# An antibody Fv against the PilZ strand surface

The binder covers a stretch of strands and adjoining loops on pilus assembly protein PilZ from unclassified Candidatus Omnitrophota. This surface mixes leucine, valine and alanine side chains with polar ones, several of them acidic.

Target sequence: MAQERREFHRVPQQFEVQYRLAGQMAASWHPAVTLNLSAAGVRMATDESLENDASVELKLQLPNSPQPLVVHGRVIWSQLQASGVCEIGVAFVDQSPEQQLHLDTLVQFLRKNV

Starting Fv: VH: QVQLQQSGAELSKPGASVKMSCKASGYTSPSHIMHWIKQRPGQGLEWIGYIQIQKGKIEYNQNFKDKATLTADKSSSTAYMELSSLTSEDSAVYYCARRGLTEDYWGQGTTLTVSS VL: DIQLTQSPSSLAVSAGDNVTMSCKSSQSLQREGSPFNYLAWYQQKPGQSPKLLIYWGSKRASGVPDRFTGSGSGTDFTLTISRVQVEDLAIYYCHQYLSPPTFGGGTKLEIK

Backbone model:
Amino acid sequence: MAQERREFHRVPQQFEVQYRLAGQMAASWHPAVTLNLSAAGVRMATDESLENDASVELKLQLPNSPQPLVVHGRVIWSQLQASGVCEIGVAFVDQSPEQQLHLDTLVQFLRKNV
Amino acid sequence: QVQLQQSGAELSKPGASVKMSCKASGYTSPSHIMHWIKQRPGQGLEWIGYIQIQKGKIEYNQNFKDKATLTADKSSSTAYMELSSLTSEDSAVYYCARRGLTEDYWGQGTTLTVSS
Amino acid sequence: DIQLTQSPSSLAVSAGDNVTMSCKSSQSLQREGSPFNYLAWYQQKPGQSPKLLIYWGSKRASGVPDRFTGSGSGTDFTLTISRVQVEDLAIYYCHQYLSPPTFGGGTKLEIK
Repeated sequence: MAQERREFHRVPQQFEVQYRLAGQMAASWHPAVTLNLSAAGVRMATDESLENDASVELKLQLPNSPQPLVVHGRVIWSQLQASGVCEIGVAFVDQSPEQQLHLDTLVQFLRKNV
Repeated sequence: QVQLQQSGAELSKPGASVKMSCKASGYTSPSHIMHWIKQRPGQGLEWIGYIQIQKGKIEYNQNFKDKATLTADKSSSTAYMELSSLTSEDSAVYYCARRGLTEDYWGQGTTLTVSS
Repeated sequence: DIQLTQSPSSLAVSAGDNVTMSCKSSQSLQREGSPFNYLAWYQQKPGQSPKLLIYWGSKRASGVPDRFTGSGSGTDFTLTISRVQVEDLAIYYCHQYLSPPTFGGGTKLEIK
């Protein structure tokens, strides 16, 4: 049963995530640091820019689980800061119901364990 | 694993120019940011500037704007820095660095000695 | 330019001691509307390239022992090394990445 998820609380915790461009054969995971995270997307910092509308995969560590959550995203914006830090906005897309549940759970966990 | 390999030591005369290189391997994306840092003997670290490899965006420390020229070869993931009109004040170790936010990668340094 | 002032310029301690060093910024290193401090600590051992120890003011980089602790906020930051080991002999630099990057002058740690 599809359930509408309208809660887009941004959690401002800094933690490491990994990303890669979707569709790359044998692609390596690249590190980034979250600046905020919600059930709908992530703002992250890294040392490279990505093209707008690029398809990416994101590997998120789940609390109390050794298995990471891998979700698909679309790059909404990428901005090079004066410091040389690149900030990237990514919207999560095409999540299965199970993936959406895990995203919602992760966000709630981070909100409660500030 | 990302590694940054810098070109070898340079011995130059005042008034000359020198071009040094920094080749990235391992995790090699031509979109990344490469920083250059100067360290004179017995002194601290001084940021020279950065170059965004693929897009060619460059930012300089104003103190180096007339001294350093940053370029890159996107296809080989190699960054270059040219120092012009050399003086003894340019004698230093020069680092390239890729500063990811949770981990950094630094080259081994290129020693430049400017003497007559 | 954001200036970083480190103190002391040097100190010598015995192995097993706790050490504290300071980094003061001429401007706040928090971006407006953000709790994040754009401050890192680097360790440079003799003859080596700098190594990242702490980022975002207080987060330990991968592989850094938990005896290294970064703290502080805004303009005042501290690096603490508990139970100093002989291999901690180094110069420690603070570094800001909120605006065009700058480094502190360094604190040299010697082991008696």

The structures here are computed rather than measured, so every effect on binding is a prediction. Binder residues carry H: for the heavy chain or L: for the light chain, and residues without a prefix belong to the target. Numbering runs sequentially along each chain. Each design is made from, and compared with, the template, meaning the best design so far.

## The heavy-chain loops and the light-chain rim

Design 1, H:H32Y + L:F36V + L:P101E, ranks worse than the starting Fv. In the template, L:F36 in CDR-L1 lies across P12, Q14 and L35, L:P101 in CDR-L3 rests on S83, and H:H32 in CDR-H1 grazes D47 and E48. The variant cannot be placed reliably on the target. A lost aromatic surface or an added negative charge could be responsible, but the changes cannot be separated.

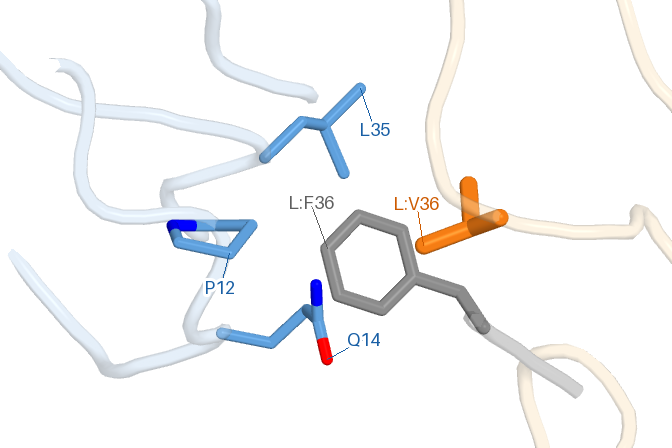
L:F36V beside P12, Q14 and L35, with the old side chain gray, the new one orange and target residues blue. The close-ups each come from a single predicted structure, whose polar contacts are dashed; only those that persist from model to model count as bonds in the text.

Design 2, H:I33V, is predicted to be beneficial and becomes the template. The CDR-H1 isoleucine contacts L80 and C86 and shares a backbone hydrogen bond with D47. Valine, one carbon smaller, keeps only L80, while H:S29 settles against E48 and H:K55 gains a hydrogen bond to S49. The smaller branched side chain may let neighboring residues seat better.

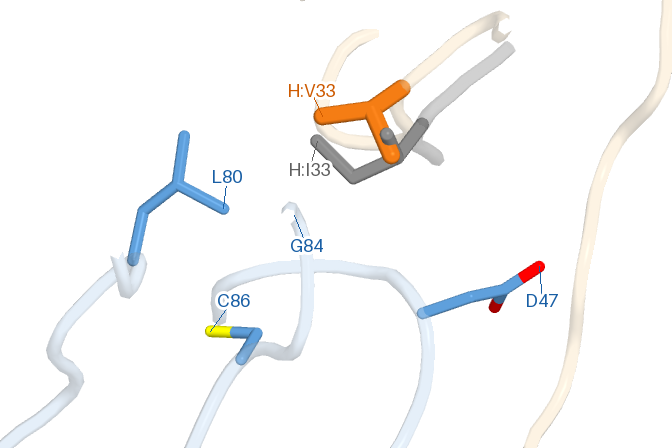
H:I33V with D47, L80, G84 and C86.

Design 3, H:Y27K + H:R98K + L:S99Q, is inferior by the score. The template's H:Y27 in CDR-H1 leans on target H30 and hydrogen-bonds to E48, H:R98 in CDR-H3 forms a salt bridge with D47, and L:S99 in CDR-L3 skims S83. Lysines might seem suited to these acids, yet no dependable pose emerges. Positive charge alone may not replace the shapes of tyrosine and arginine.

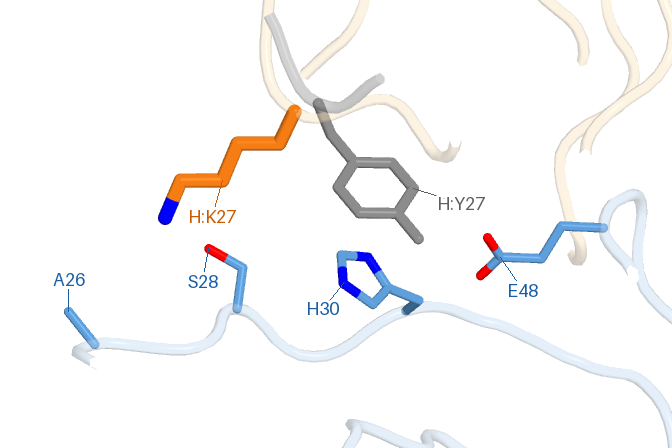
H:Y27K laid onto the earlier design's pose, near target residues A26, S28, H30 and E48.

Design 4, L:P101V, is predicted to be neutral and is not kept. Valine meets S83 as proline does, while H:Y50 gains contact with A82 and H:S29 sits less closely against E48. Either compact nonpolar residue appears to fit.

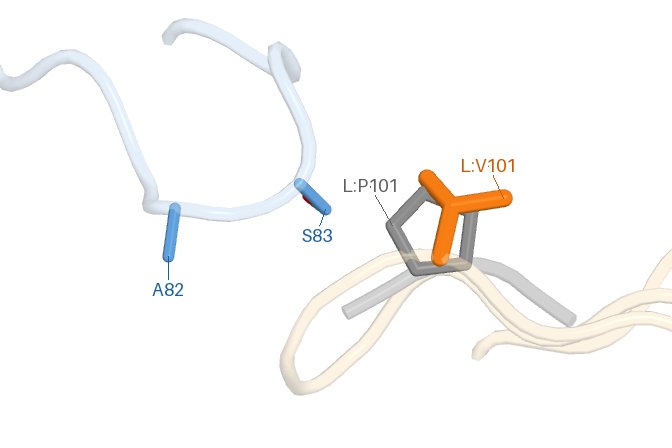
L:P101V next to A82 and S83.

With design 5, H:S29D + H:R99P + L:K59R, computed binding goes down sharply. In the template, H:S29 hydrogen-bonds to E48, H:R99 lightly touches D47 and S83, and L:K59 in CDR-L2 bonds to the Q14 backbone. The variant's placement is uncertain. Aspartate plausibly repels E48, and proline may distort CDR-H3, though neither is tested alone.

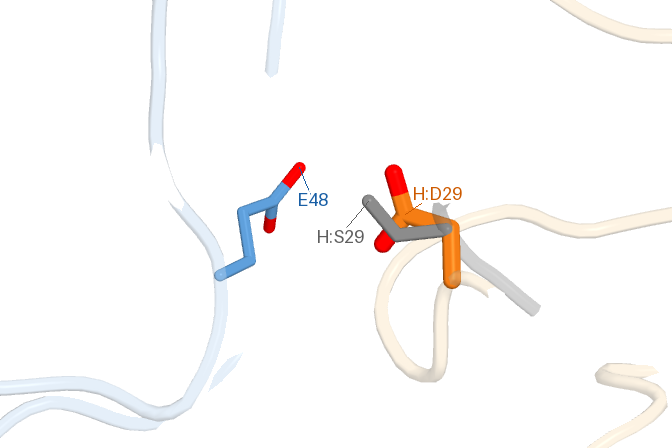
H:S29D and the target's E48.

Design 6, L:P35N, ranks about level with the template, which stays. The CDR-L1 proline sits against P12, whereas asparagine hardly reaches it. H:Y50 gains contact with A82, which might offset the loss.

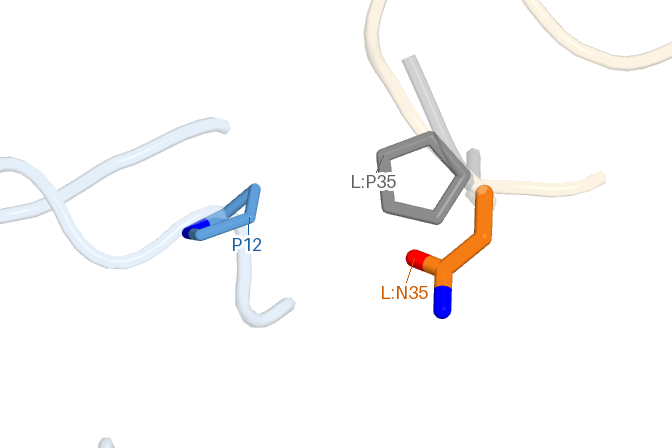
L:P35N beside P12.

Design 7, H:K57S, is expected to leave affinity about unchanged and is set aside. The long CDR-H2 lysine lies against L80. Serine only brushes that leucine, and H:V33 loses it too, suggesting that L80 need not be fully covered.

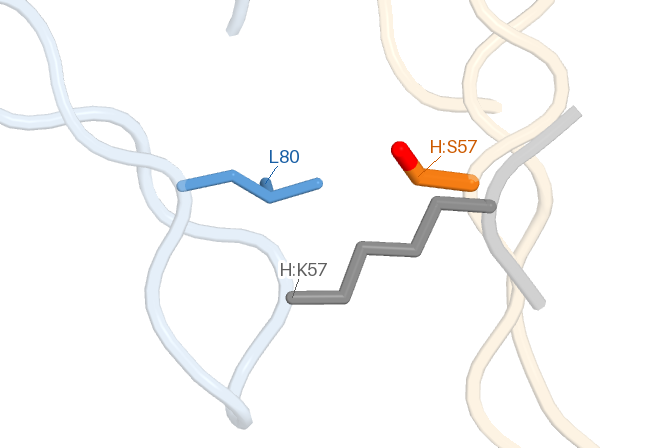
H:K57S beside L80.

## The L80–E87 segment and the E48 edge

Design 8, H:Y50R + L:R31E + L:P35R, is predicted to be strongly deleterious. H:Y50 in CDR-H2 normally spreads over L80, S83 and G84 and bonds to the Q81 backbone. L:R31 in CDR-L1 bonds to Q81 and pairs with E87, and L:P35 meets P12. With no trustworthy pose, the causes are inferred: a well-connected ring disappears, and a salt bridge gives way to two facing acids.

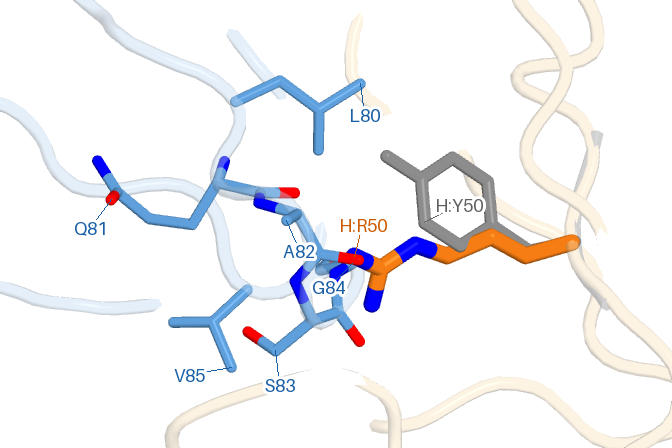
H:Y50R laid onto the earlier design's pose, with target residues L80 through V85.

Design 9, H:Y27F, is expected to reduce affinity. Removing the hydroxyl ends the hydrogen bond to E48, and the ring also leaves target H30. H:T28 picks up a bond to that histidine, but H:V33 loses L80 and L:K59 loses its bond to the Q14 backbone. In this template, the hydroxyl seems to hold the ring in place.

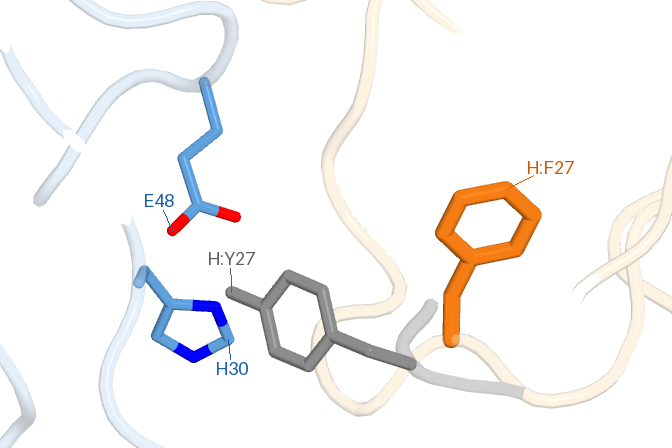
H:Y27F with target residues H30 and E48.

Design 10, L:P100Y, is superior by the score and is carried forward. Both residues contact A82 from CDR-L3, but H:Y50 now also lies against A82 and bonds to its backbone. In exchange, H:V33 and H:Y50 release L80, and H:K55 loses its bond to S49. The benefit may come from a closer fit around A82, shared between the two chains.

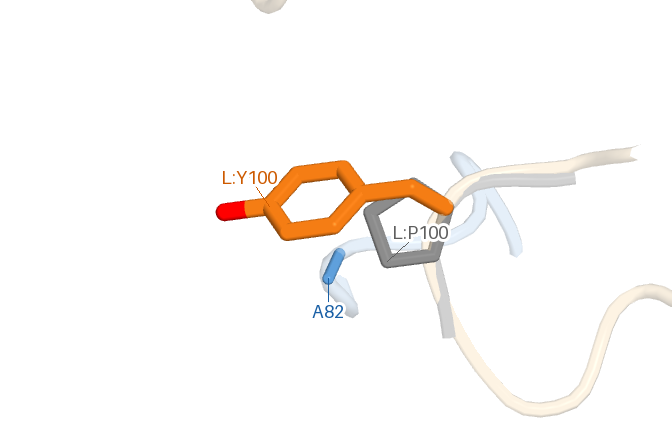
L:P100Y beside A82.

Design 11, H:H32N + L:R31H + L:Y55F, ranks far worse. L:R31 pairs with E87 despite the nearby positive R43, whereas the shorter, mostly uncharged histidine loses that bridge and just grazes R43. H:N32 gives up faint contacts with D47 and E48, and framework position L:55 remains marginal to V33. H:S31 gains contacts with E48 and S49, but heavy-chain hydrogen bonds to D47, E48 and A82 disappear. The lost salt bridge is a plausible cause, though not an isolated one.

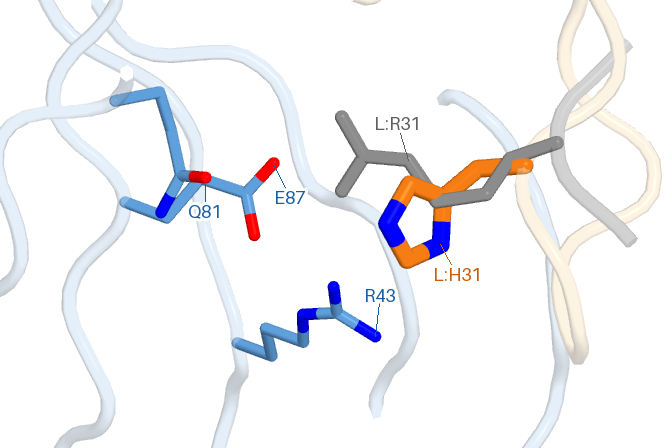
L:R31H among R43, Q81 and E87.

## The light-chain loops and CDR-H3

Design 12 repeats L:P35N on the template carrying L:Y100, and computed binding goes down. Proline's contact with P12 now vanishes altogether, and moving L:R31 away from R43 evidently does not compensate. The fuller loss of P12 may explain the difference from design 6.

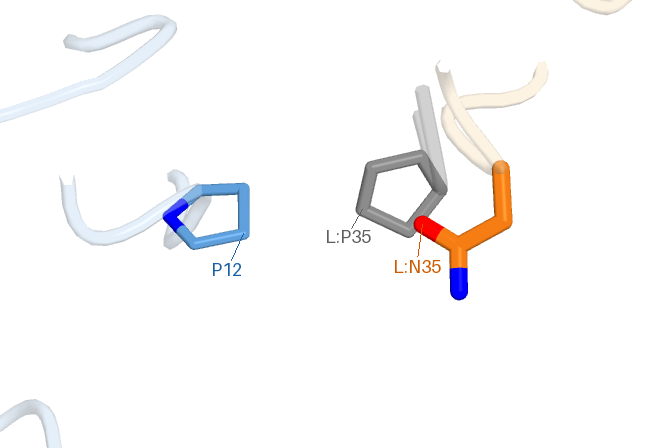
L:P35N and the target's P12.

Design 13, L:N37L, is comparable by the score and is not adopted. Neither residue makes a lasting target contact from this CDR-L1 position, so the added hydrophobic surface apparently has no partner.

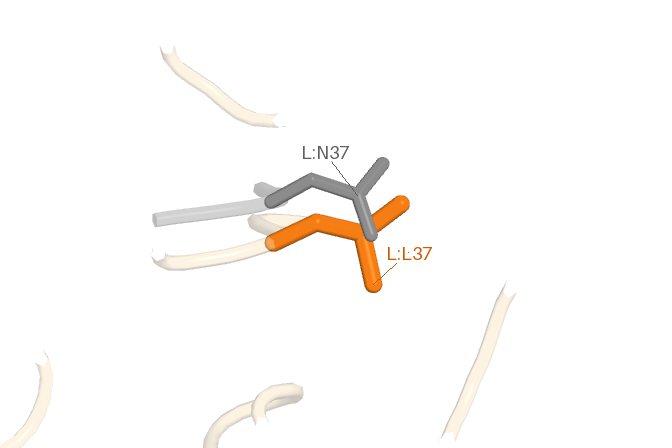
L:N37L, with no target residue close enough to draw.

Design 14, L:Y55F + L:S99Y + L:Y100E, is predicted to be deleterious. Glutamate scarcely reaches A82, where tyrosine makes firm contact, and H:Y50 trades its bond to the A82 backbone for a return to L80. L:Y99 stays as peripheral to S83 as serine, and L:F55 loses a faint touch on V33. A carboxylate is probably a poor partner for the alanine methyl group, although the other changes may contribute.

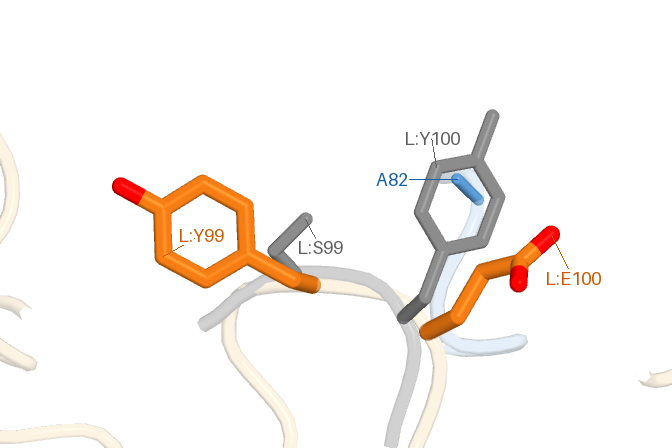
L:Y100E and L:S99Y near A82.

Design 15, H:G100L + L:F36V + L:Y38F, is expected to enhance affinity and becomes the template. Leucine gives CDR-H3 a side chain to rest against D47, which glycine hardly meets. L:V36 keeps L35 but gives up the phenylalanine's contacts with P12, Q13 and Q14. L:F38 presses on L35, where tyrosine only skims L35 and E87.

CDR-H1 also shifts: H:Y27 leaves target H30, H:V33 exchanges its D47 backbone bond for L80, and H:S31 engages E48 and the S49 backbone. Nonpolar enclosure of L35 may help, but the credit belongs to the group. L:F36V also appears in the lower-ranked design 1, so its own effect is unknown.

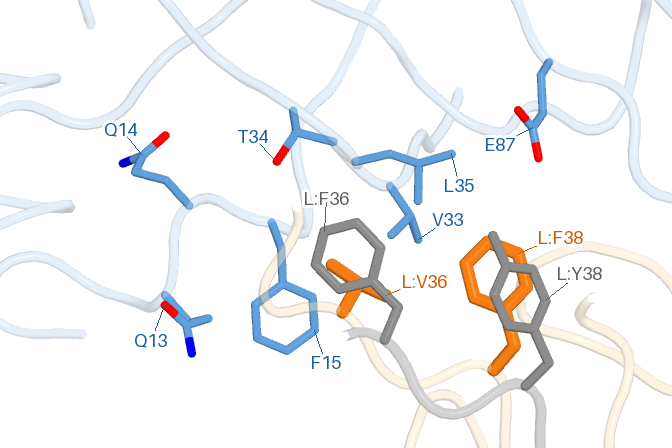
L:F36V and L:Y38F with Q13, Q14, F15, V33, T34, L35 and E87.

## The P12 and E48 edges

With design 16, L:P35N + L:G57A + L:P101V, computed binding goes up, and all three changes are kept. In the template, L:P35 now lies against V114. Asparagine instead contacts P12 and forms a backbone-to-backbone hydrogen bond with it. L:V101 retains S83, and position L:57 in CDR-L2 has no stable contact before or after. L:Y97 gains V85, while L:G33 loses a bond to N36.

Unlike proline, asparagine has a backbone NH to donate, and the altered CDR-L1 may now position it usefully. That would fit the absence of benefit in designs 6 and 12, but the accompanying changes prevent a firm assignment.

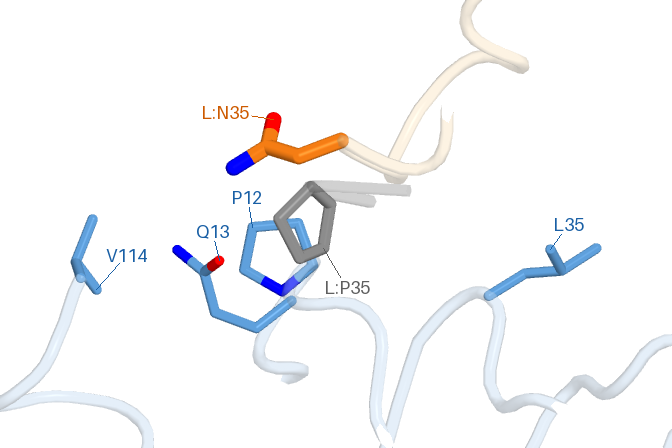
L:P35N with P12, Q13, L35 and V114.

Design 17 repeats H:Y27F and is predicted to be neutral, so tyrosine stays. Here tyrosine only brushes E48, and phenylalanine makes no persistent contact. H:K57 gains a bond to the L80 backbone as H:S29 loosens against E48. In contrast to design 9, the hydroxyl has no hydrogen bond to the target to lose, which likely explains the tolerance.

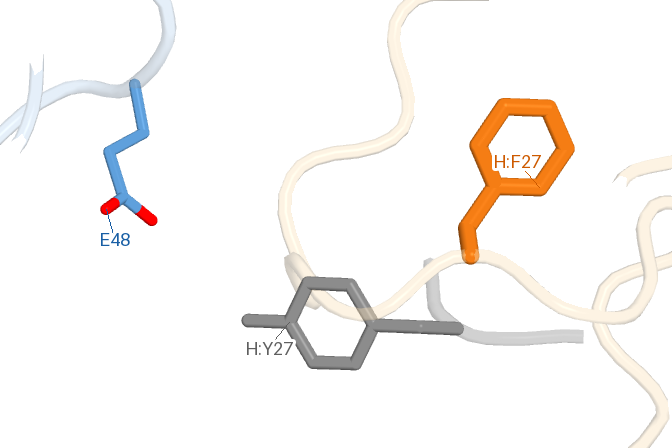
H:Y27F near E48.

## The whole interface

Design 16 is the best overall and ranks far better than the start. It carries H:I33V + H:G100L + L:P35N + L:F36V + L:Y38F + L:G57A + L:P100Y + L:P101V, and its interface is modelled with confidence.

Final Fv: VH: QVQLQQSGAELSKPGASVKMSCKASGYTSPSHVMHWIKQRPGQGLEWIGYIQIQKGKIEYNQNFKDKATLTADKSSSTAYMELSSLTSEDSAVYYCARRLLTEDYWGQGTTLTVSS VL: DIQLTQSPSSLAVSAGDNVTMSCKSSQSLQREGSNVNFLAWYQQKPGQSPKLLIYWASKRASGVPDRFTGSGSGTDFTLTISRVQVEDLAIYYCHQYLSYVTFGGGTKLEIK

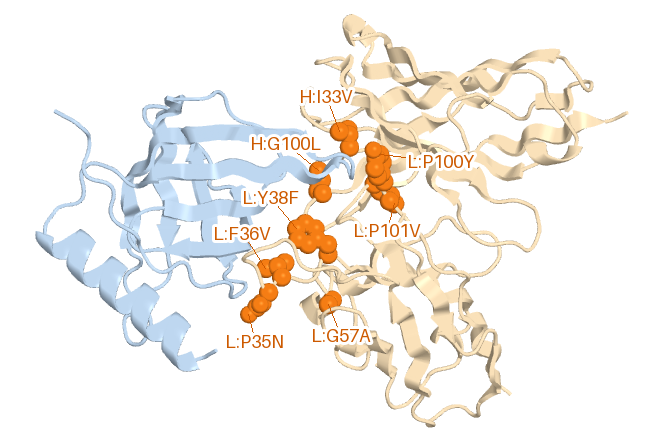
The final complex, with the target pale blue, the binder pale orange and side chains that differ from the start as orange spheres.

The predictions favor aromatic and compact nonpolar residues around L80–V85. H:Y50 spans this segment and bonds to its backbone, L:Y100 covers A82, L:Y97 engages S83 and V85, and H:V33 meets L80. Among the changes, only valine at H:33 and tyrosine at L:100 show a predicted benefit on their own. Proline or valine serves at L:101.

Around L35, the favored combination is nonpolar L:V36 and L:F38, with L:N35 reaching the P12 backbone only in that setting. H:L100 and H:L101 cover D47, the latter extending to A32, A45 and T46. The target's glutamates take hydrogen-bond donors or positive partners: H:S29 for E48, L:R31 for E87 and L:K59 for E16.

The predictions disfavor combinations that put acids at H:29, L:31 or L:100, histidine at L:31, arginine at H:50 or proline at H:99, although none of these is tested alone. At the edges, they favor keeping H:Y27 while it bonds to E48, and choosing L:35 together with the rest of its loop.